The target was an MmcQ/YjbR family DNA-binding protein from Lactococcus.

Target sequence: MEKQELIDFCLSLGPTYVDYPFKKNDGSTDTTVVRHLKNKKIFALISERPKDKKDPLKEEVDLIIALKQKPELSEELRENFKAIEPAWHVNKTHWNDVYINSDMEDESIQKLISQSYELIRPKK

Starting nanobody binder, numbered sequentially along the chain: QVQLVESGGGLVQAGGSLRLSCGASGTGLILLGPGWYRQASGKQRELVASIFLMGLTKYADSVKGRFTISRDNAKNTVYLQMNSLKPEDTAVYYCKARVLRGSSKEDYWGQGTQVTVSS

Here is the predicted structure of the unmutated complex.
């Protein structure tokens, strides 16, 4: 699954929009966030992470989406999938970094995106 | 006492199908990450399939497209539908689950059920 396909899936879930809140000094951005339209809260952060942090001259990257999950699912996923790590840059309980094109099927990743969307949606 | 009990093993010809079941005894339990493992004679035990919350699944590459794991939470039962069986699928099949009961969280294995696929 490619980056644009991830973004398109996130936007298909309902009234949502894309934002780029983390710009670098040169005006470029490494992170795409997807927000609920009504409450403006982030339910997905899409970024690229270097495969080898020790060798910055290598341009190979991993595509990653940070998502919120229910606690019991988060625990299962971290224990059973290489693709799942505790989210590094989100200071909130039960957010995971999900590595795209690792050991988790695209359909399963789409289910995780949907749970993050639902957990964060506006309440009536 | 919690017990996992497998059933549905047996002898089948290549190309055939079997359905394995794993039932958990007891009340007030929740199965976390239940799955099937297999061990052929002289080999290490390997994961075949696991099923997680929200119906997320994980399969060994050797069984993808042929085997399907499912669960019935009302019966605390996990199933493995095995289609297009090959002689290399011959093994003892074990059910494994982490069982949550009250504040207790422990891993359990079944006794195993033999699957033999003849050519």
């Amino acid at each position: 699954m490619e980056k644009q396909e991830l973004i398109d899936f996130c936007l298909s879930l309902g009234p949502t929009y894309v934002d780029y809140p983390f710009k670098k000094n040169d005006g470029s951005t490494d992170t795409t966030v997807v927000r609920h339209l009504k409450n403006k809260k982030i339910f997905a952060l899409i970024s690229e992470r270097p495969k080898d942090k020790k060798d910055p001259l290598k341009e190979e990257v991993d595509l990653i989406i940070a998502l919120k999950q229910k606690p019991e699912l988060s625990e299962e996923l971290r224990e059973n999938f290489k693709a799942i790590e505790p989210a590094w840059h989100v200071n909130k309980t039960h957010w995971n970094d999900v590595y795209i094109n690792s050991d988790m099927e695209d359909e399963s990743i789409q289910k995780l995106i949907s749970q993050s969307y639902e957990l964060i949606r506006p309440k009536k | 006492q919690v017990q996992l009990v497998e059933s549905g093993g047996g002898l089948v010809q290549a190309g055939g199908s079997l359905r394995l079941s794993c039932g958990a005894s007891g009340t007030g339990l929740i199965l976390l990450g239940p799955g099937w493992y297999r061990q052929a004679s002289g080999k290490q035990r390997e994961l075949v399939a696991s099923i997680f919350l929200m119906g997320l699944t994980k399969y060994a590459d050797s069984v993808k497209g042929r085997f399907t794991i499912s669960r019935d939470n009302a019966k605390n039962t996990v199933y493995l539908q095995m289609n297009s069986l090959k002689p290399e699928d011959t093994a003892v099949y074990y059910c494994k689950a982490r069982v949550l009961r009250g504040s207790s969280k422990e891993d359990y294995w079944g006794q195993g059920t033999q699957v033999t696929v003849s050519s």

All structures and binding effects described here came from computation rather than measurement.

## Step 1: F52Y/T57V

F52Y/T57V, in CDR2, appeared inconsequential for predicted binding. Y52 lay against target E76, N80 and F81 as the phenylalanine had, and position 57 remained at the fringe of the interface. Retaining the aromatic ring probably preserved the fit. The starting design remained the current lead.

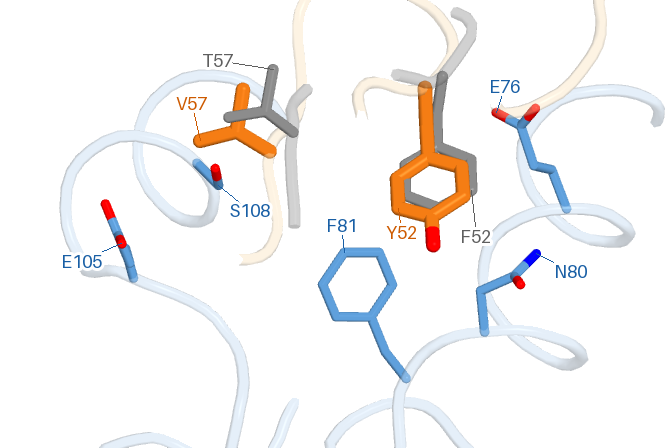
F52Y/T57V beside target E76, N80, F81, E105 and S108, with old side chains gray, new ones orange and target residues blue. In every panel, a dashed line is a polar contact in that particular model; the text counts only contacts that most of the models share.

## Step 2: L56M/K58Q

The L56M/K58Q variant was predicted to be a greatly impaired binder. Binder L56 had packed against target S108, K111 and L112, while K58 had contacted F81, hydrogen-bonded to the N80 backbone and formed a salt bridge with D103. Glutamine removed the charge needed for that bridge, but the variant could not be placed reliably, leaving the cause unresolved.

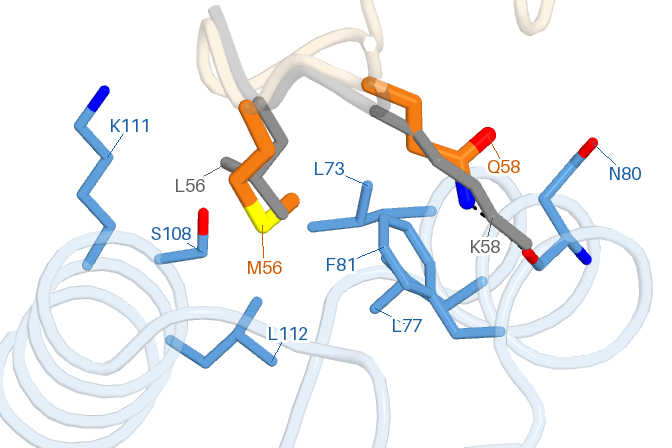
L56M/K58Q with target N80, F81, S108, K111 and L112.

## Step 3: G33A/G55D

G33A/G55D rendered the binder stickier toward the target in the prediction. In CDR1, A33 only grazed target E76, to which glycine had made a backbone hydrogen bond. In CDR2, D55 turned a marginal contact with target K111 into a backbone hydrogen bond. Its negative charge may also have suited the lysine, although neither replacement was isolated. Both entered the current lead.

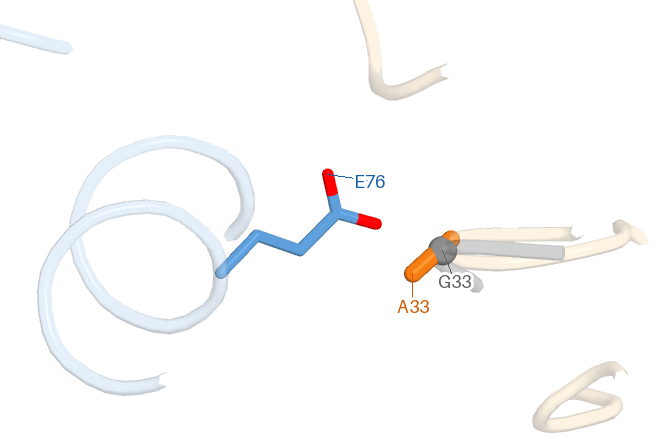
G33A beside target E76.

## Step 4: I51S/F52Y

The computed effect of I51S/F52Y on binding was strongly negative. No dependable pose emerged. Binder I51 had made no lasting target contact, but F52Y had been tolerated in step 1, so suspicion fell on the serine. It may have removed hydrophobic support from beneath CDR2.

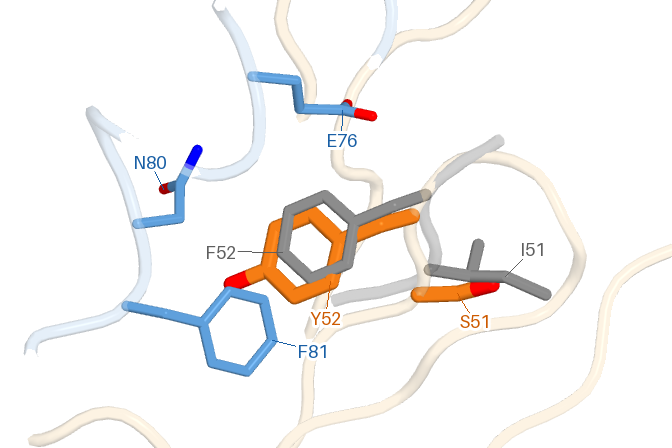
I51S/F52Y with target E76, N80 and F81.

## Step 5: A33S/L100E

A33S/L100E left the predicted hold on the target about as it was. The S33 hydroxyl allowed a hydrogen bond to target E76, while CDR3 position 100 made no persistent contact as either residue. The added bond brought no evident net gain in this pairing, and neither replacement was kept.

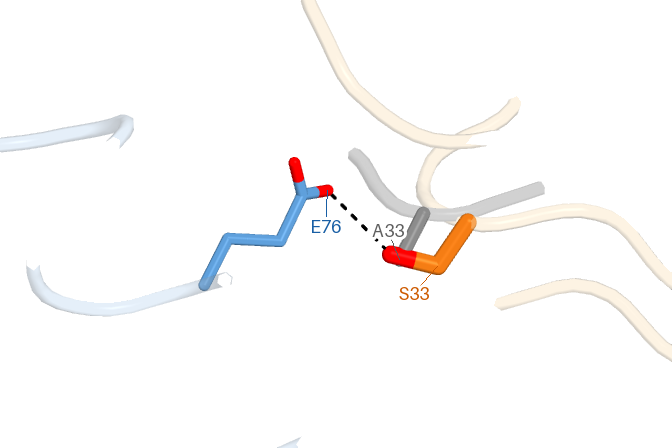
A33S beside target E76.

## Step 6: L56I

L56I appeared beneficial to predicted binding. Isoleucine kept the contacts with target S108 and L112 and exchanged K111 for F81. Branching closer to the backbone plausibly fitted the hydrophobic surface formed by F81 and L112 better. This single replacement joined the current lead.

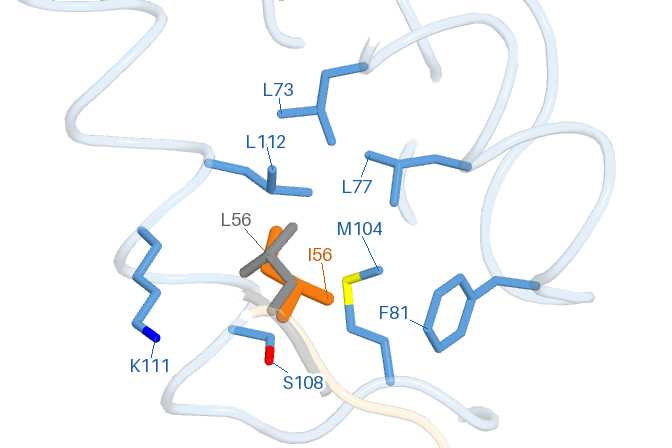
L56I among target F81, S108, K111 and L112.

## Step 7: L32H/D55S

The L32H/D55S variant was modelled as a much poorer binder. Binder L32 had packed against target E76, whereas histidine only brushed E72 and E76. S55 kept the backbone hydrogen bond to target K111 and added a further bond and packing there, but binder M54 lost its contacts with K111 and Q115. These losses, or the missing negative charge, may have outweighed the gains.

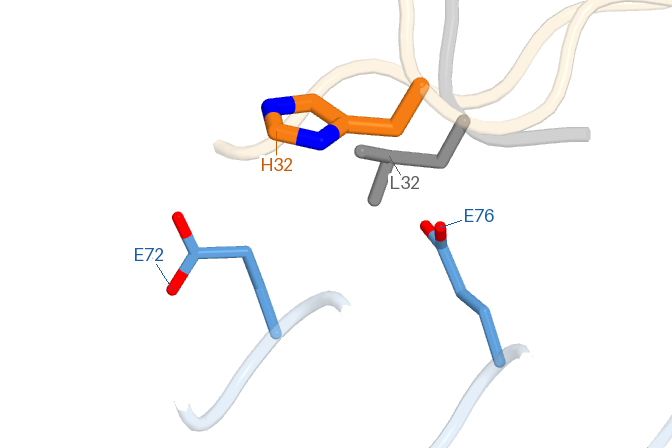
L32H near target E72 and E76.

## Step 8: A33S/M54L

A33S/M54L made the binder adhere better in the model. S33 again hydrogen-bonded to target E76. L54 reproduced methionine's packing against target L73, K111 and Q115 and its backbone hydrogen bond to K111. Step 5 hinted that serine was insufficient by itself, and the less flexible leucine may have helped, but neither was tested alone. The current lead took on both.

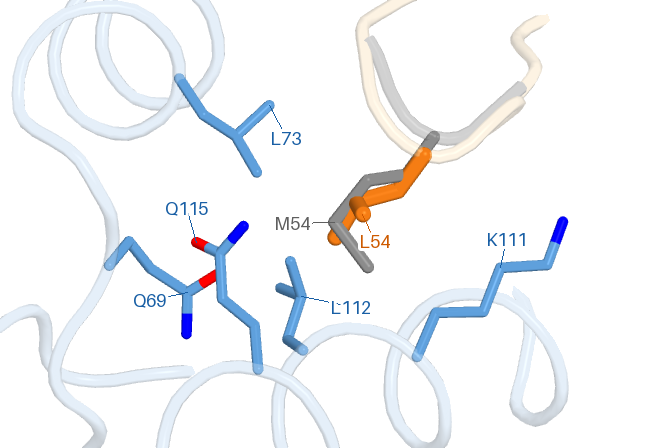
M54L among target L73, K111 and Q115.

## Step 9: L54N/R98K

The predicted effect of L54N/R98K was sharply negative. Polar N54 retained only target L73, and binder L53 lost its packing on that residue. In CDR3, R98 had formed salt bridges with target E76 and E79, whereas K98 merely rested against E76. Positive charge alone apparently did not substitute for arginine's broad guanidinium group, although either replacement could have driven the decline.

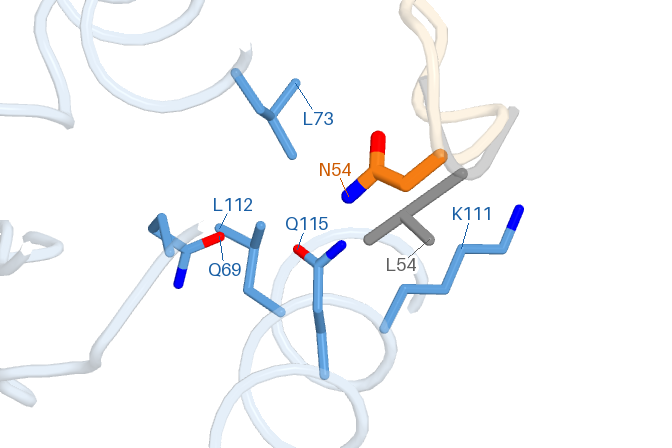
L54N with target L73, K111 and Q115.

## Step 10: L54V/T57R

L54V/T57R loosened the computed hold relative to the current lead. The shorter V54 scarcely reached target L73, K111 and Q115, and R57 put a positive charge near K111. Binder I56 gained contact with that lysine, but this probably could not offset poorer packing and charge repulsion.

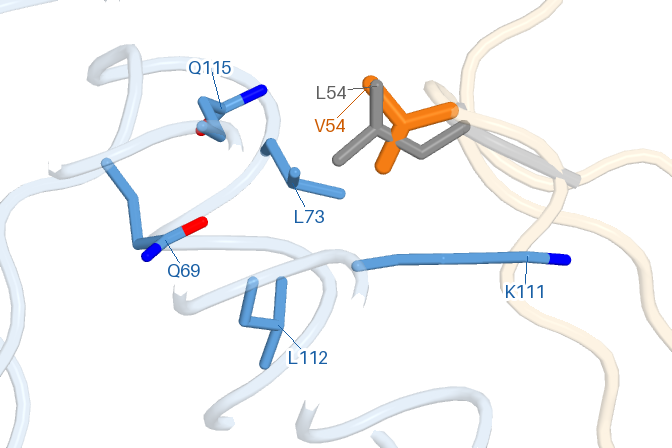
L54V with target L73, K111 and Q115.

## Step 11: S33E/F52H

S33E/F52H appeared highly detrimental to predicted binding. E33 gave up serine's hydrogen bond and placed a carboxylate near target E76 and E79, where repulsion was likely. H52 preserved the ring's contacts and added a hydrogen bond to E76, while binder L54 lost packing against target K111. The charge conflict was a plausible cause, though not an isolated one.

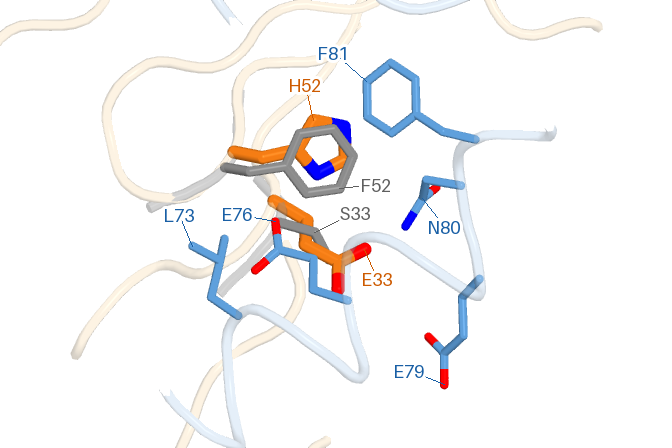
S33E/F52H near target E76, E79, N80 and F81.

## Step 12: I56L/R98Q

The I56L/R98Q variant was a severely impaired binder by prediction. L56 shifted from target F81 back to K111, undoing step 6, and neutral Q98 lost both salt bridges. Binder S33 and L53 gained contacts around target E72 and E76, but binder L32 lost E76 and L54 lost K111. Both replacements probably contributed.

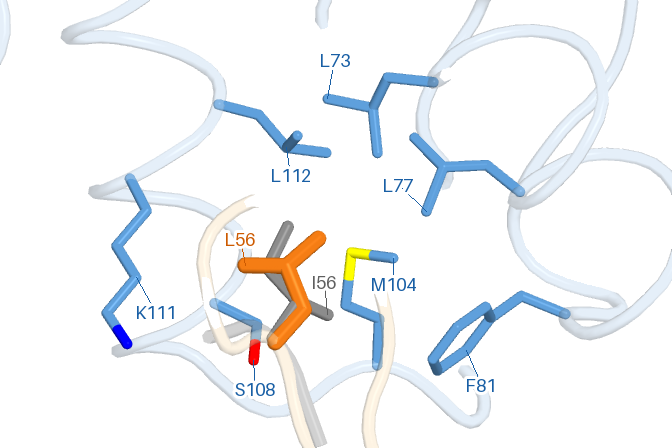
I56L among target F81, S108, K111 and L112.

## Step 13: D55L/I56L

D55L/I56L rendered the modelled binder far less sticky. The pair removed the aspartate beside target K111 and the isoleucine against F81. The complex was too uncertain for new contacts to be assigned, although step 6 had already favored isoleucine over leucine.

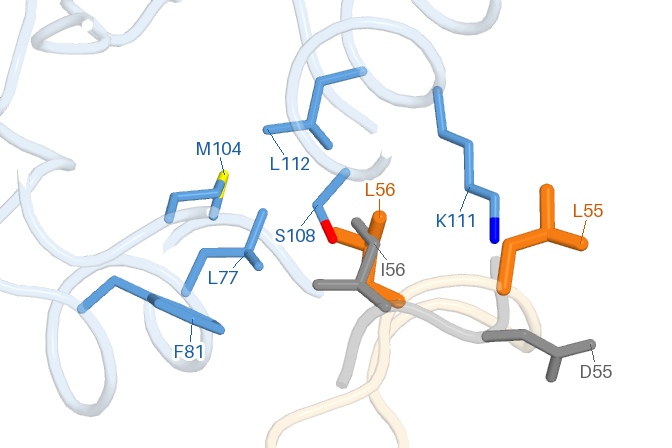
D55L/I56L with target F81, S108, K111 and L112.

## Step 14: L29I

The computed effect of L29I was essentially neutral. Neither side chain at this CDR1 position engaged the target consistently, which probably explained the tolerance. The current lead was unchanged.

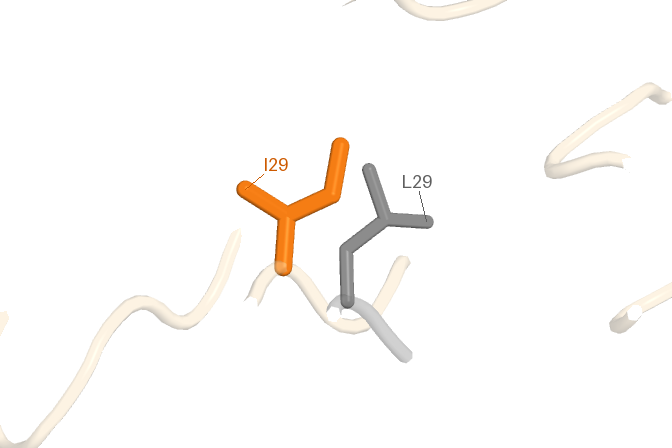
L29I, with no target residue close enough to be drawn.

## Step 15: K58I

K58I left the predicted hold looser. Isoleucine packed against target N80 and F81 but could not supply lysine's hydrogen bond to the N80 backbone. This single replacement suggested that hydrophobic contact was insufficient without the charged, hydrogen-donating tip.

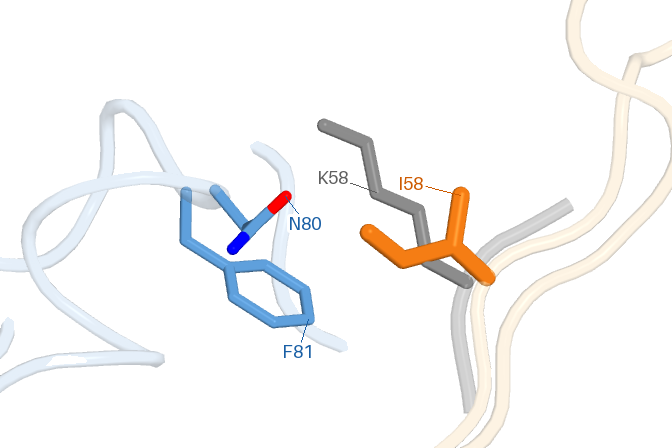
K58I beside target N80 and F81.

## Step 16: L53F/L54A

L53F/L54A appeared very damaging to predicted binding. Both binder leucines had packed against target L73. F53 only skimmed E72 and L73, while the small A54 lost L73 and barely reached K111 and Q115. Binder I56 picked up K111, but the loss of close packing around L73 probably dominated.

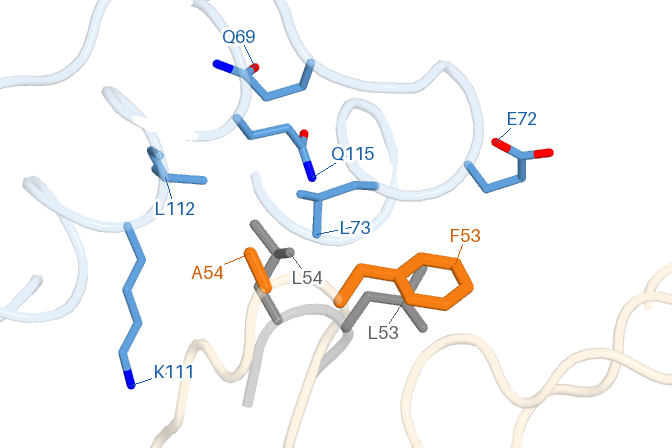
L53F/L54A with target E72, L73, K111 and Q115.

## Step 17: F52L/I56A

The F52L/I56A variant was computed to be a far weaker binder. Binder F52 and I56 had both contacted target F81, and each was made smaller. Reduced hydrophobic coverage was a reasonable explanation, but no credible pose was available to support it.

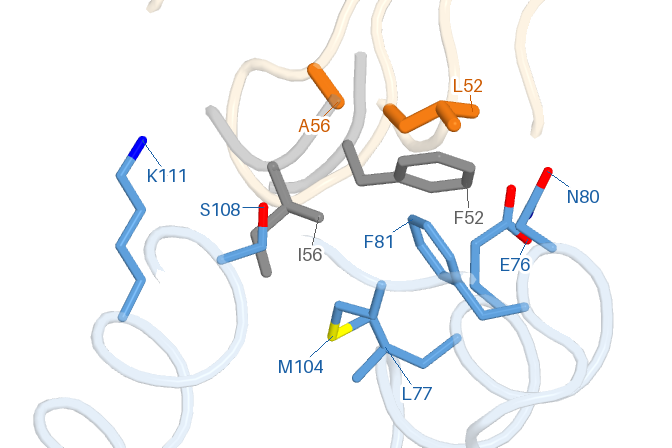
F52L/I56A with target E76, N80, F81 and S108.

## Step 18: L53W/L54F

L53W/L54F made the binder much less adherent in the prediction. W53 moved from target L73 to E72. F54 kept L73 and Q115 and reached K70, but lost its packing and backbone hydrogen bond with K111, which binder I56 now contacted. The large rings seemed to fit poorly where the leucines had sat.

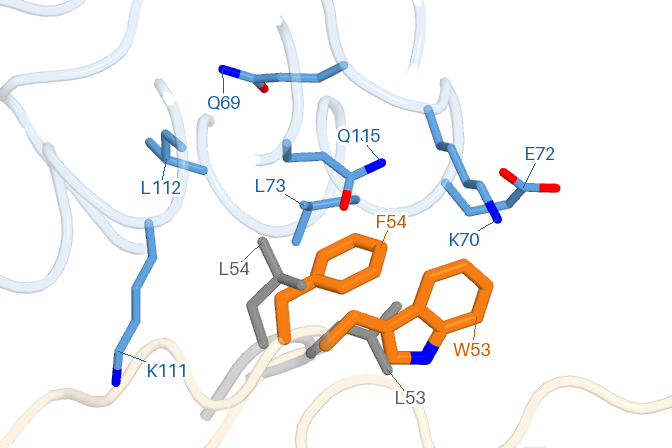
L53W/L54F with target K70, E72, L73, K111 and Q115.

## Final design and target preferences

The best design overall was that of step 8, carrying G33S/M54L/G55D/L56I relative to the start. Its predicted binding was far better than that of the starting nanobody, with moderate confidence in the modelled interface.

Final sequence: QVQLVESGGGLVQAGGSLRLSCGASGTGLILLSPGWYRQASGKQRELVASIFLLDITKYADSVKGRFTISRDNAKNTVYLQMNSLKPEDTAVYYCKARVLRGSSKEDYWGQGTQVTVSS

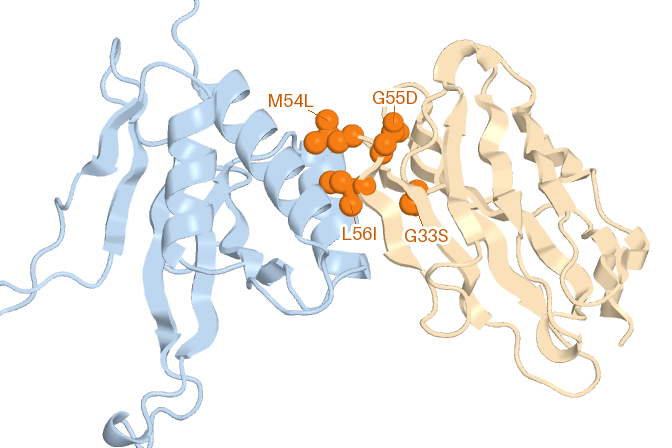
The final complex, with the target pale blue, the binder pale orange and side chains that differ from the start as orange spheres.

The predictions favored an interface carried mainly by CDR2, with closely fitted hydrophobic side chains: an aromatic ring at binder position 52 against target E76, N80 and F81, leucines at 53 and 54 against L73, and isoleucine at 56 against F81 and L112. Binder L54 and D55 made backbone hydrogen bonds to target K111, and binder K58 supplied a donor for the N80 backbone.

Along the target's acidic helix, the favored arrangement had binder L32 against E72 and E76, S33 bonding to E76, R98 pairing with E76 and E79, and the unvaried K105 pairing with E75.

The predictions argued against placing like charges near target E76, E79 or K111, and against replacing binder I51, K58 or R98. They also disfavored aromatic residues at binder position 53 and smaller, polar or aromatic ones at 54. Apart from the evidence at positions 56 and 58, these preferences rested on paired replacements and were correspondingly less certain.